Side-chain replacements in an antibody Fv against an Acinetobacter DUF2004 protein

The target was a DUF2004 domain-containing protein from Acinetobacter, or possibly one domain of it. The site spanned helices and neighbouring strands, with many acidic side chains among aromatic and aliphatic ones.

Target sequence: MNKELSARAVLQQAAINSTHPFHNAILEFIQHHLDEIETSYWQKYFHTAQPSLIQVVEKLEFKSNTLPDDELDIEEMTYYENHLDFSLPDEISQYVICVVFEEDSIIDVCMES

Starting Fv: VH: DVQLKQSGPGLVQPSQSLSITCTVSGFSLSLGNWHWVRQSPGKGLEWLGVIKPLGETHYNAAFISRLTISKDNSKSQVFFKMNSLQANDTGIYYCGRLRSSSNSDYWGQGTSVTVSS VL: DIQMTQTTSSLSASLGDRVTISCRASQDIKKKLNWYQQKPDGTVKLLIYYASLLQSGVPSRFSGSGSGTDYSLTISNLEQEDIATYFCQQDHDYPWTFGGGTKLEIK

Predicted starting complex, target first:
Amino acid sequence: MNKELSARAVLQQAAINSTHPFHNAILEFIQHHLDEIETSYWQKYFHTAQPSLIQVVEKLEFKSNTLPDDELDIEEMTYYENHLDFSLPDEISQYVICVVFEEDSIIDVCMES
Amino acid sequence: DVQLKQSGPGLVQPSQSLSITCTVSGFSLSLGNWHWVRQSPGKGLEWLGVIKPLGETHYNAAFISRLTISKDNSKSQVFFKMNSLQANDTGIYYCGRLRSSSNSDYWGQGTSVTVSS
Amino acid sequence: DIQMTQTTSSLSASLGDRVTISCRASQDIKKKLNWYQQKPDGTVKLLIYYASLLQSGVPSRFSGSGSGTDYSLTISNLEQEDIATYFCQQDHDYPWTFGGGTKLEIK
Repeated sequence: MNKELSARAVLQQAAINSTHPFHNAILEFIQHHLDEIETSYWQKYFHTAQPSLIQVVEKLEFKSNTLPDDELDIEEMTYYENHLDFSLPDEISQYVICVVFEEDSIIDVCMES
Repeated sequence: DVQLKQSGPGLVQPSQSLSITCTVSGFSLSLGNWHWVRQSPGKGLEWLGVIKPLGETHYNAAFISRLTISKDNSKSQVFFKMNSLQANDTGIYYCGRLRSSSNSDYWGQGTSVTVSS
Repeated sequence: DIQMTQTTSSLSASLGDRVTISCRASQDIKKKLNWYQQKPDGTVKLLIYYASLLQSGVPSRFSGSGSGTDYSLTISNLEQEDIATYFCQQDHDYPWTFGGGTKLEIK
């Protein structure tokens, strides 16, 4: 829970500040999806054909790990604890923004599939 | 500061195996994708394969029958093994942490490999 | 496999010049196009990713553009340190593939 709130805060800061070290990760994610997804999706979920970075970031959905904890080994549990994935609404895309932690610090933000 | 340091033999006999170890400092192996690329005069740059954080691998189909990529997270080492080398396998072999939108790519210094009889 | 073509294998230019290096993919790669610099000592560095996004620490005199199958790297105000070979590379599909490179020399 604390990690999700921290990740969302950093994504929002990166979206509004073009000099933020993670700004380009958000740009890549959004430009990719604006290029690939039809306008009706953006109108439905964002009420605009051209959402801003912050509008998209605010609507991202946190994706929890889909396996039960008792089916994960220690390395897998550690991986999912430190890799938080956020997706566009309605499972429209296989791509996510992944926020990577080392201990309690965010060390990377990247587009993953 | 992230560094990738490669070790392994430079001269290999035909039909022998090539083993290269990529030792990583300043970054955890569990946090990135680790690629291998070679550069040769005849074929230029060729992507060979990748190992992902949880150990999943993808190989270039041209090499899949003789290439194994593995790693040991606790030793911060990525391993490259290619069997049955021939003269056209001569080149420079690189390990790399490639393509992160927030961080620079990191490349090893390269391992020059000569296959001669 | 996606073929990446750089038809110009070498270029000569003067300090302060603006040069453009072209790259063509054999199919639409959805802007998943990267530009690498290889210095004469063999050092490899990512310059541009997703066709036009500048990698951290790369001077703003480097820029990229393109979509579909046609891409370009532009270097403005050439400096001595820009002596290198420049490669395009696609990461749209495995196997990742590289262009043949364009060697830049400064007169």

All structures and outcomes here came from computation, and none was measured. Residues are numbered sequentially along each chain, not by an antibody scheme. Each variant was built on and compared with the working design, meaning the best one up to that point.

1. Heavy-chain Ser102→Asn, in CDR-H3, presumably left binding on par with the starting design. The serine had rested against target Phe22 and hydrogen-bonded to target Asp108, whereas asparagine held no lasting contact. Heavy-chain Leu31 also lost touch with target Ile107. These contacts seemed dispensable, but the replacement offered no gain and was not kept.

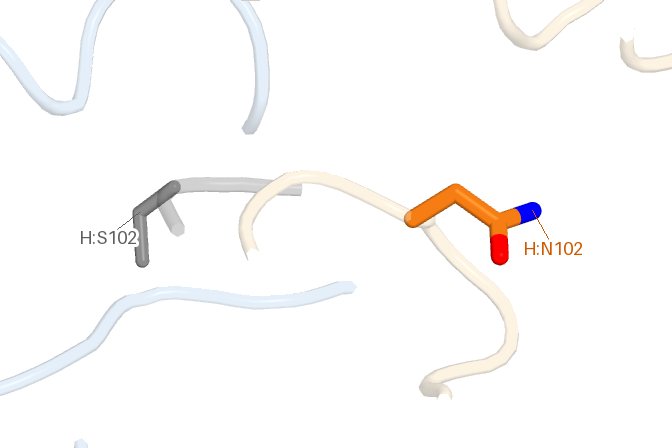
Heavy-chain Ser102→Asn, with the old side chain gray and the new one orange, and no target residue (blue in other close-ups) near enough to draw. Only one of the repeated predictions is pictured each time, with dashes for its possible hydrogen bonds; some don't hold up in repeat predictions, and the text doesn't count them.

2. Once light-chain Lys32→Phe was introduced in CDR-L1, the predicted interaction strengthened. Lysine had made a hydrogen bond to target Tyr95, while phenylalanine packed against target His32, Tyr95 and Met111. A ring probably suited this aromatic and nonpolar patch better than a flexible, charged chain. This became the working design.

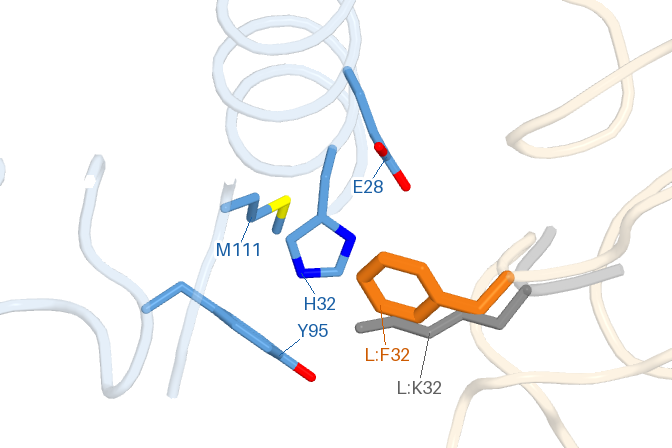
Light-chain Lys32→Phe with target Glu28, His32, Tyr95 and Met111.

3. Predicted affinity for heavy-chain Leu54→Ala, in CDR-H2, was severely compromised. Leucine had lain against target Glu75, Glu76 and Tyr79, and alanine kept none of those contacts. Glutamate has a hydrocarbon stem below its charge, so these three residues plausibly formed a nonpolar seat that a methyl group could not fill. Leucine stayed.

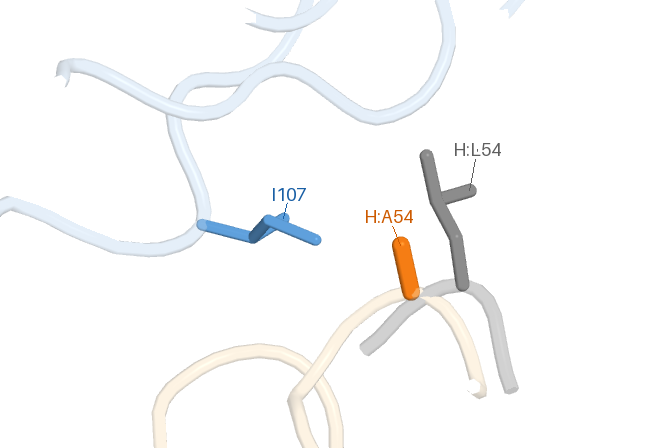
Heavy-chain Leu54→Ala with target Ile107.

4. The complex bearing heavy-chain Arg99→Leu/Ser100→Gln was likely far looser than that of the working design. In CDR-H3, Arg99 had formed a salt bridge with target Glu28, but leucine only grazed target Asp108. Position 100 traded a marginal contact with Asp108 for one with target Met111, and light-chain Tyr49 came off Glu28. The lost charge pair was a reasonable suspect, though the replacements were not separated. Both were dropped.

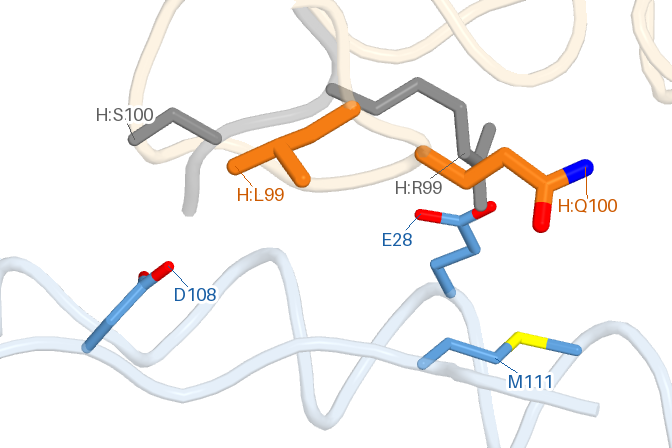
Heavy-chain Arg99→Leu/Ser100→Gln with target Glu28, Asp108 and Met111.

5. The variant combining heavy-chain Asn103→Val with light-chain Leu53→Lys probably bound much less strongly. Asn103 in CDR-H3 had only brushed target Pro21, while Leu53 in CDR-L2 had packed against target Leu27 and Glu28. The variant could not be placed reliably, so its contacts were unknown. A charge beside Leu27 or a branched side chain in CDR-H3 could each have done harm, and neither was kept.

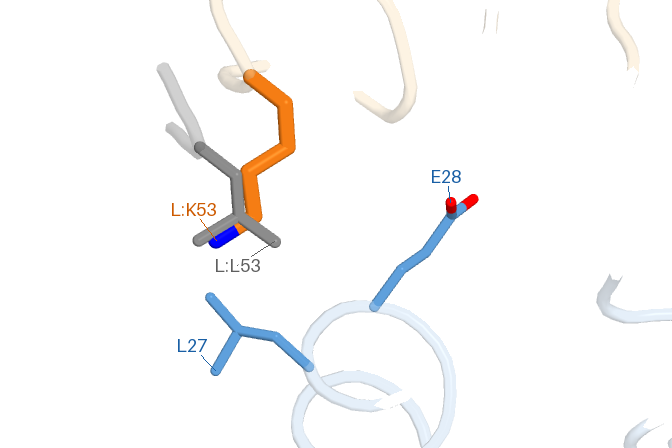
Light-chain Leu53→Lys with target Leu27 and Glu28.

6. Light-chain Leu54→Glu, in CDR-L2, rendered the binder neither more nor less potent in the model. Leucine had no persistent contact in the working design, and glutamate hydrogen-bonded to target Asn24 through its backbone. Such a bond needs no particular side chain, and the starting design had made it with leucine. The working design stood.

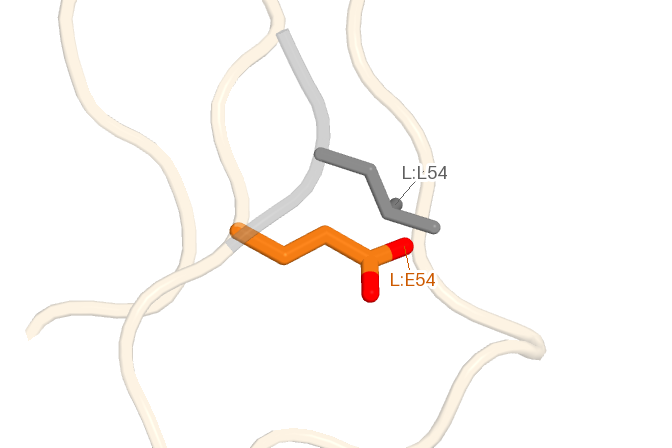
Light-chain Leu54→Glu, with no target residue close enough to show.

7. In terms of binding, heavy-chain Ser30→His presumably matched the working design. This CDR-H1 serine had skimmed target His83, and histidine skimmed target Thr78 and Tyr79 as well. Nearby, heavy-chain Ser28 gained a hydrogen bond to target Glu102. The ring apparently lay too far toward the rim to bury much surface, and it was not adopted.

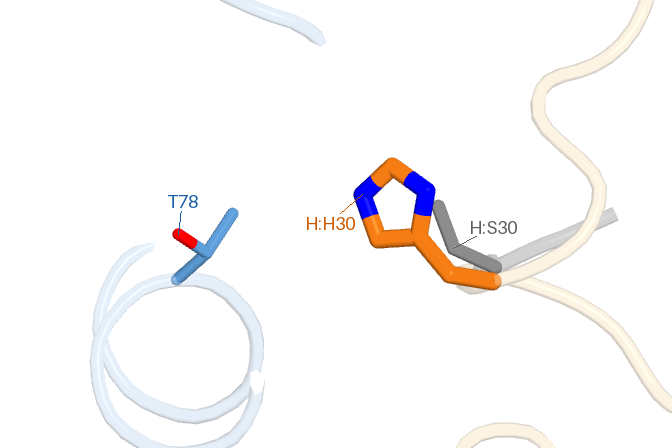
Heavy-chain Ser30→His with target Thr78.

8. With light-chain Lys31→Arg in CDR-L1, the predicted interaction persisted essentially unaltered. Lysine had both packed against target Asp35 and formed a salt bridge with it, whereas arginine made only glancing contact. The backbone bond from light-chain Leu54 to target Asn24 reappeared. Keeping a positive charge near the acid may have been enough. Lysine was retained.

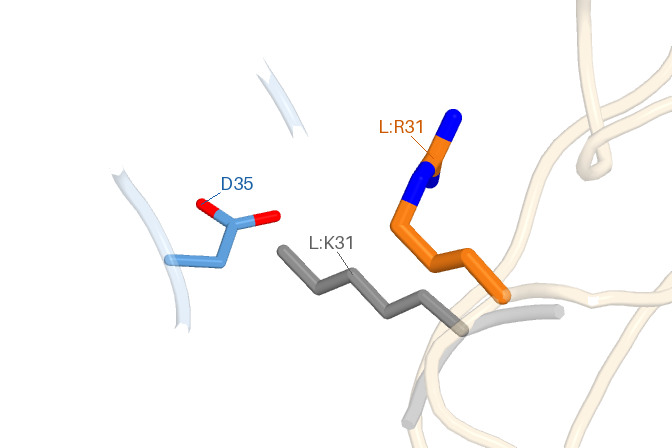
Light-chain Lys31→Arg with target Asp35.

9. Computed affinity for heavy-chain Asn103→Gln was about the same. The faint contact with target Pro21 vanished, and light-chain Leu54 again bonded to target Asn24 through its backbone. A longer amide was thus tolerated, although that did not settle whether valine had been harmless in variant 5. Asparagine stayed.

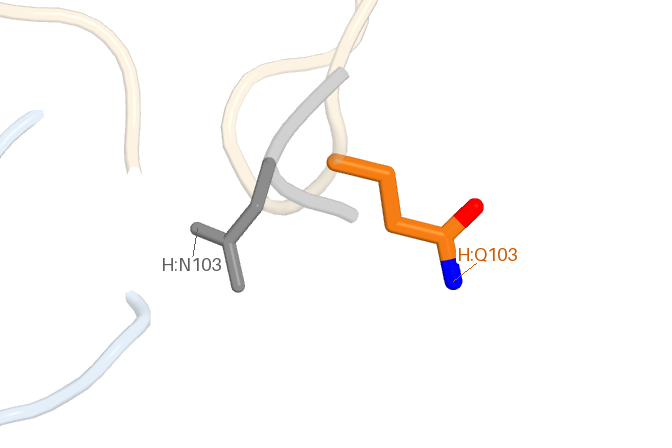
Heavy-chain Asn103→Gln, with no target residue within drawing range.

10. The complex with heavy-chain Leu54→Tyr was likely much looser. Leucine's fit against target Glu75, Glu76 and Tyr79 gave way to a model with no dependable binding arrangement. Since alanine had also fared badly, the seat appeared to need a particular size and shape, which a long, rigid ring may have exceeded. Tyrosine was discarded.

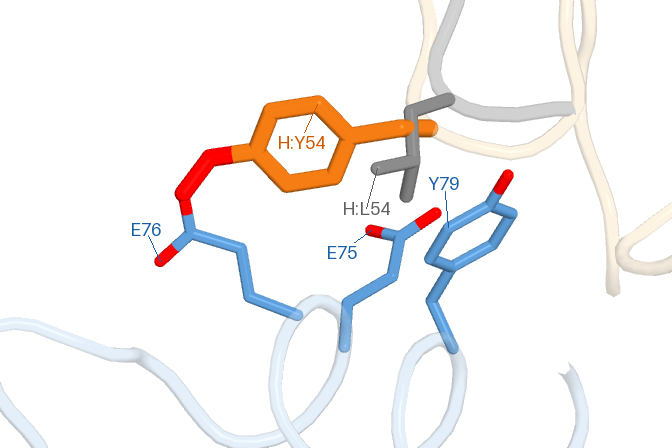
Heavy-chain Leu54→Tyr with target Glu75, Glu76 and Tyr79.

11. The heavy-chain Ser100→Asn variant probably bound as strongly as the working design. Both small polar residues made only slight contact with target Asp108, so little seemed to depend on this side chain. That cast more suspicion on the loss of Arg99 in variant 4, without clearing the glutamine. Serine was kept.

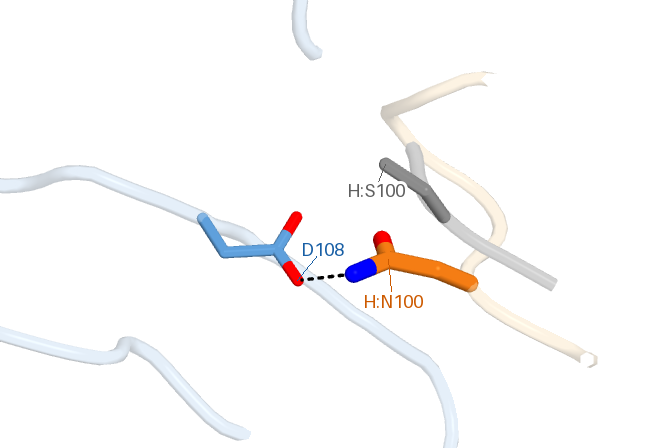
Heavy-chain Ser100→Asn with target Asp108.

12. Heavy-chain Ser101→Tyr left the binder's predicted potency roughly where it was. The CDR-H3 serine had hydrogen-bonded to target Asp108 and the backbone of target Val109. Tyrosine instead lay against target Glu28, Cys110 and Met111. The added packing may simply have offset the lost hydrogen bonds, and the replacement was not carried forward.

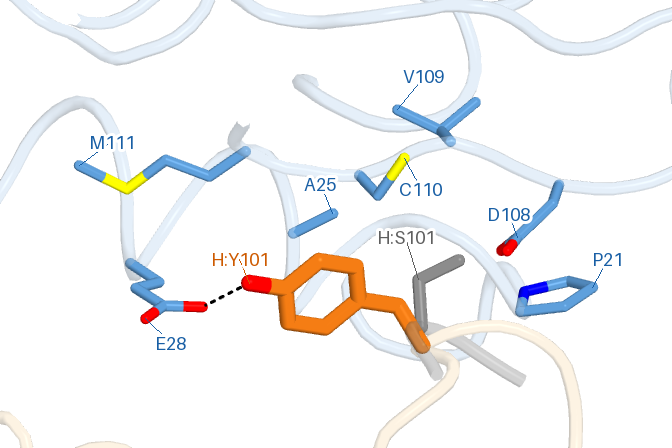
Heavy-chain Ser101→Tyr with target residues including Glu28, Asp108, Val109, Cys110 and Met111.

13. Heavy-chain Ser28→Pro/light-chain Asp91→Tyr presumably made the binder superior to the working design. In CDR-H1, serine had hardly reached target Glu102, whereas proline packed against it and target Ile107. Heavy-chain Phe27 also gained contact with target Asp108. In CDR-L3, aspartate had made no stable contact, but tyrosine hydrogen-bonded to target Glu28. Proline may have stiffened its loop, and tyrosine removed a negative charge near an acidic surface. Their shares could not be separated, and both entered the working design.

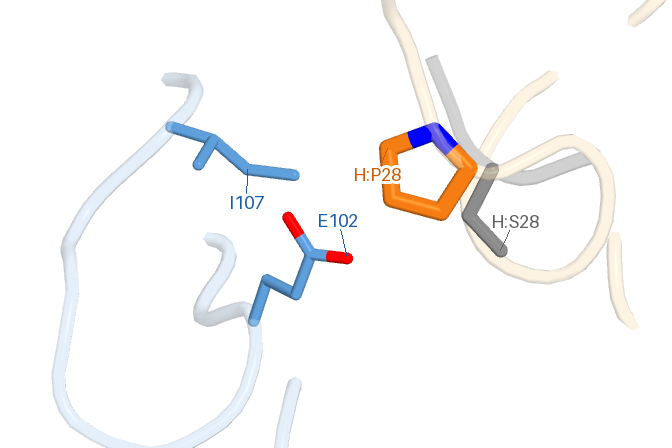
Heavy-chain Ser28→Pro with target Glu102 and Ile107.

14. Once heavy-chain Phe27→Gly/light-chain Tyr50→Arg was introduced, the modelled interaction weakened sharply. Phe27 had covered target Ile107 and Asp108. Tyr50, in CDR-L2, had lain along target Glu28, Gln31 and His32, hydrogen-bonding to His32 and target Asp35. No trustworthy complex emerged for the variant. Removing two well-seated rings probably cost more than an added positive charge could repay, though either replacement might have dominated. Both rings stayed.

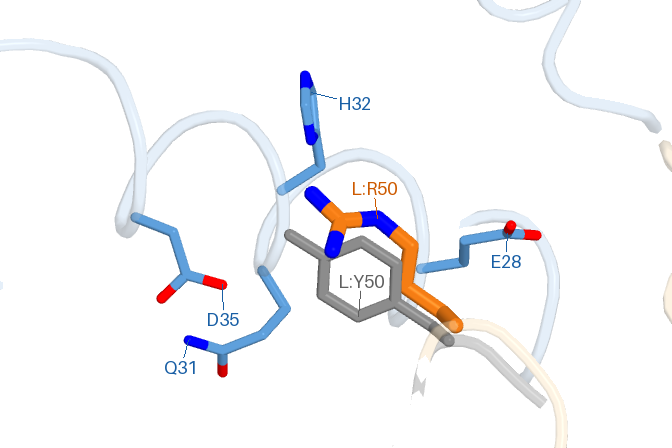
Light-chain Tyr50→Arg, overlaid on the earlier pose, with target Glu28, Gln31, His32 and Asp35.

15. Predicted affinity for light-chain Gln55→Tyr, in CDR-L2, was improved. Glutamine had just brushed target Asn24, and tyrosine had no consistent target contact, so direct contacts did not explain the gain. Elsewhere, heavy-chain Arg99 gained hydrogen bonds to Asn24, including its backbone, while light-chain Tyr49 lost one. Heavy-chain Asn103 settled against target Phe22. The ring may have helped indirectly by positioning CDR-H3, and it joined the working design.

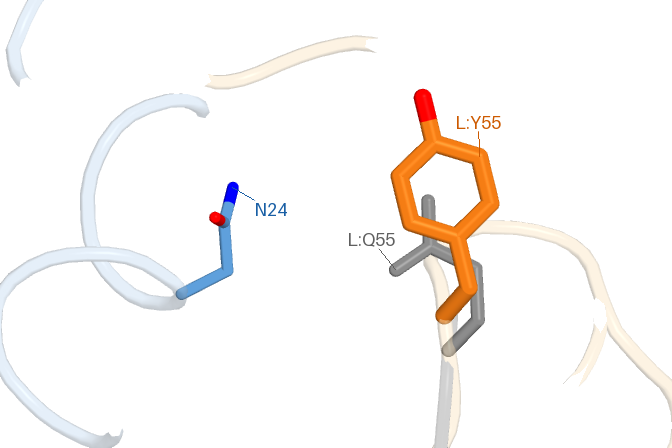
Light-chain Gln55→Tyr with target Asn24.

16. The complex bearing heavy-chain Leu54→Asn was likely far looser. Asparagine held none of leucine's contacts with target Glu75, Glu76 and Tyr79. The Fv shifted, and heavy-chain Arg99 and Asn103 lost their hydrogen bonds to target Asn24. Asparagine is close to leucine in size, so the seat evidently needed nonpolar character too. Leucine remained.

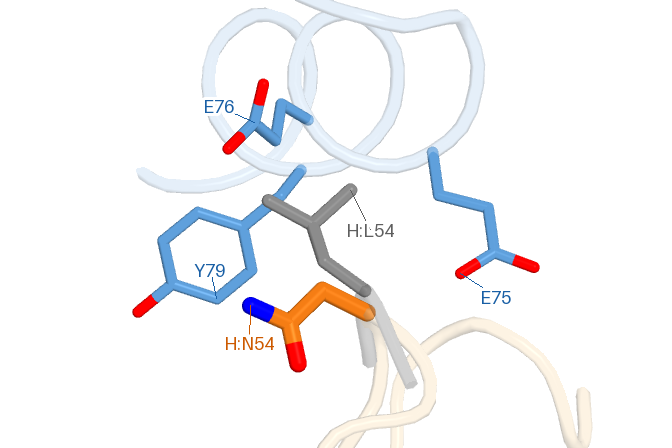
Heavy-chain Leu54→Asn with target Glu75, Glu76 and Tyr79.

17. The heavy-chain Ser102→His variant probably bound far less strongly. Serine had lightly touched target Asp108 and Cys110, while histidine packed against target Phe22 and Asp108 and hydrogen-bonded to the latter. Heavy-chain Ser101 gained a backbone bond to target Ala25, and light-chain Tyr49 regained its bond to target Asn24. However, heavy-chain Arg99 lost its bonds to Asn24, and heavy-chain Asn103 left Phe22. Asparagine had been tolerated here in the starting design, so the bulkier ring may have displaced more useful neighbours. Serine was kept.

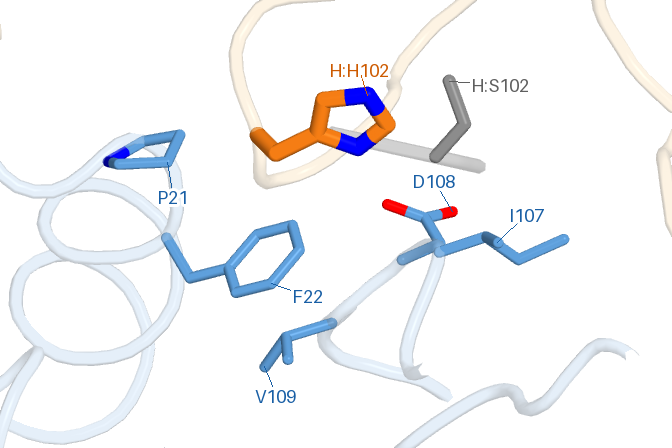
Heavy-chain Ser102→His with target Pro21, Phe22, Ile107, Asp108 and Val109.

The best design overall was variant 15, carrying heavy-chain Ser28→Pro and light-chain Lys32→Phe/Gln55→Tyr/Asp91→Tyr. It was predicted to bind far better than the starting Fv, with a confidently modelled interface.

Final Fv: VH: DVQLKQSGPGLVQPSQSLSITCTVSGFPLSLGNWHWVRQSPGKGLEWLGVIKPLGETHYNAAFISRLTISKDNSKSQVFFKMNSLQANDTGIYYCGRLRSSSNSDYWGQGTSVTVSS VL: DIQMTQTTSSLSASLGDRVTISCRASQDIKKFLNWYQQKPDGTVKLLIYYASLLYSGVPSRFSGSGSGTDYSLTISNLEQEDIATYFCQQYHDYPWTFGGGTKLEIK

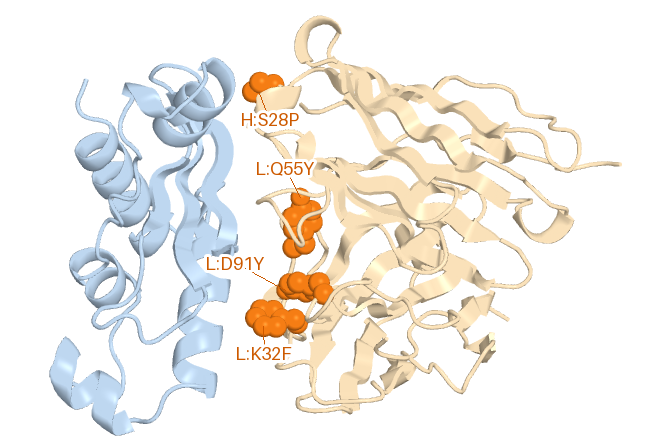
The final complex, with the target pale blue, the binder pale orange and the side chains that differ from the start as orange spheres.

The predictions favored well-fitted nonpolar side chains. Heavy-chain position 54 needed leucine against target Glu75, Glu76 and Tyr79, and light-chain position 32 preferred phenylalanine against target His32, Tyr95 and Met111. Heavy-chain Phe27, Pro28 and Leu31 covered target Ile107, while light-chain Tyr50 and Leu53 lined the target helix from Leu27 to Asp35, although none of these five was tested alone.

The favored design also met the target's acids with complementary groups: heavy-chain Arg97 at Asp108, heavy-chain Arg99 and light-chain Tyr91 at Glu28, and light-chain Lys30 and Lys31 at Glu36 and Asp35. Tyrosine at light-chain 55 appeared to support the interface from behind.

The predictions argued against small, polar or oversized residues at heavy-chain 54, histidine at heavy-chain 102, and the paired replacements that removed heavy-chain Arg99, light-chain Leu53, or heavy-chain Phe27 with light-chain Tyr50. Extra contacts alone were no guide to predicted affinity, especially when they came at a neighbour's expense.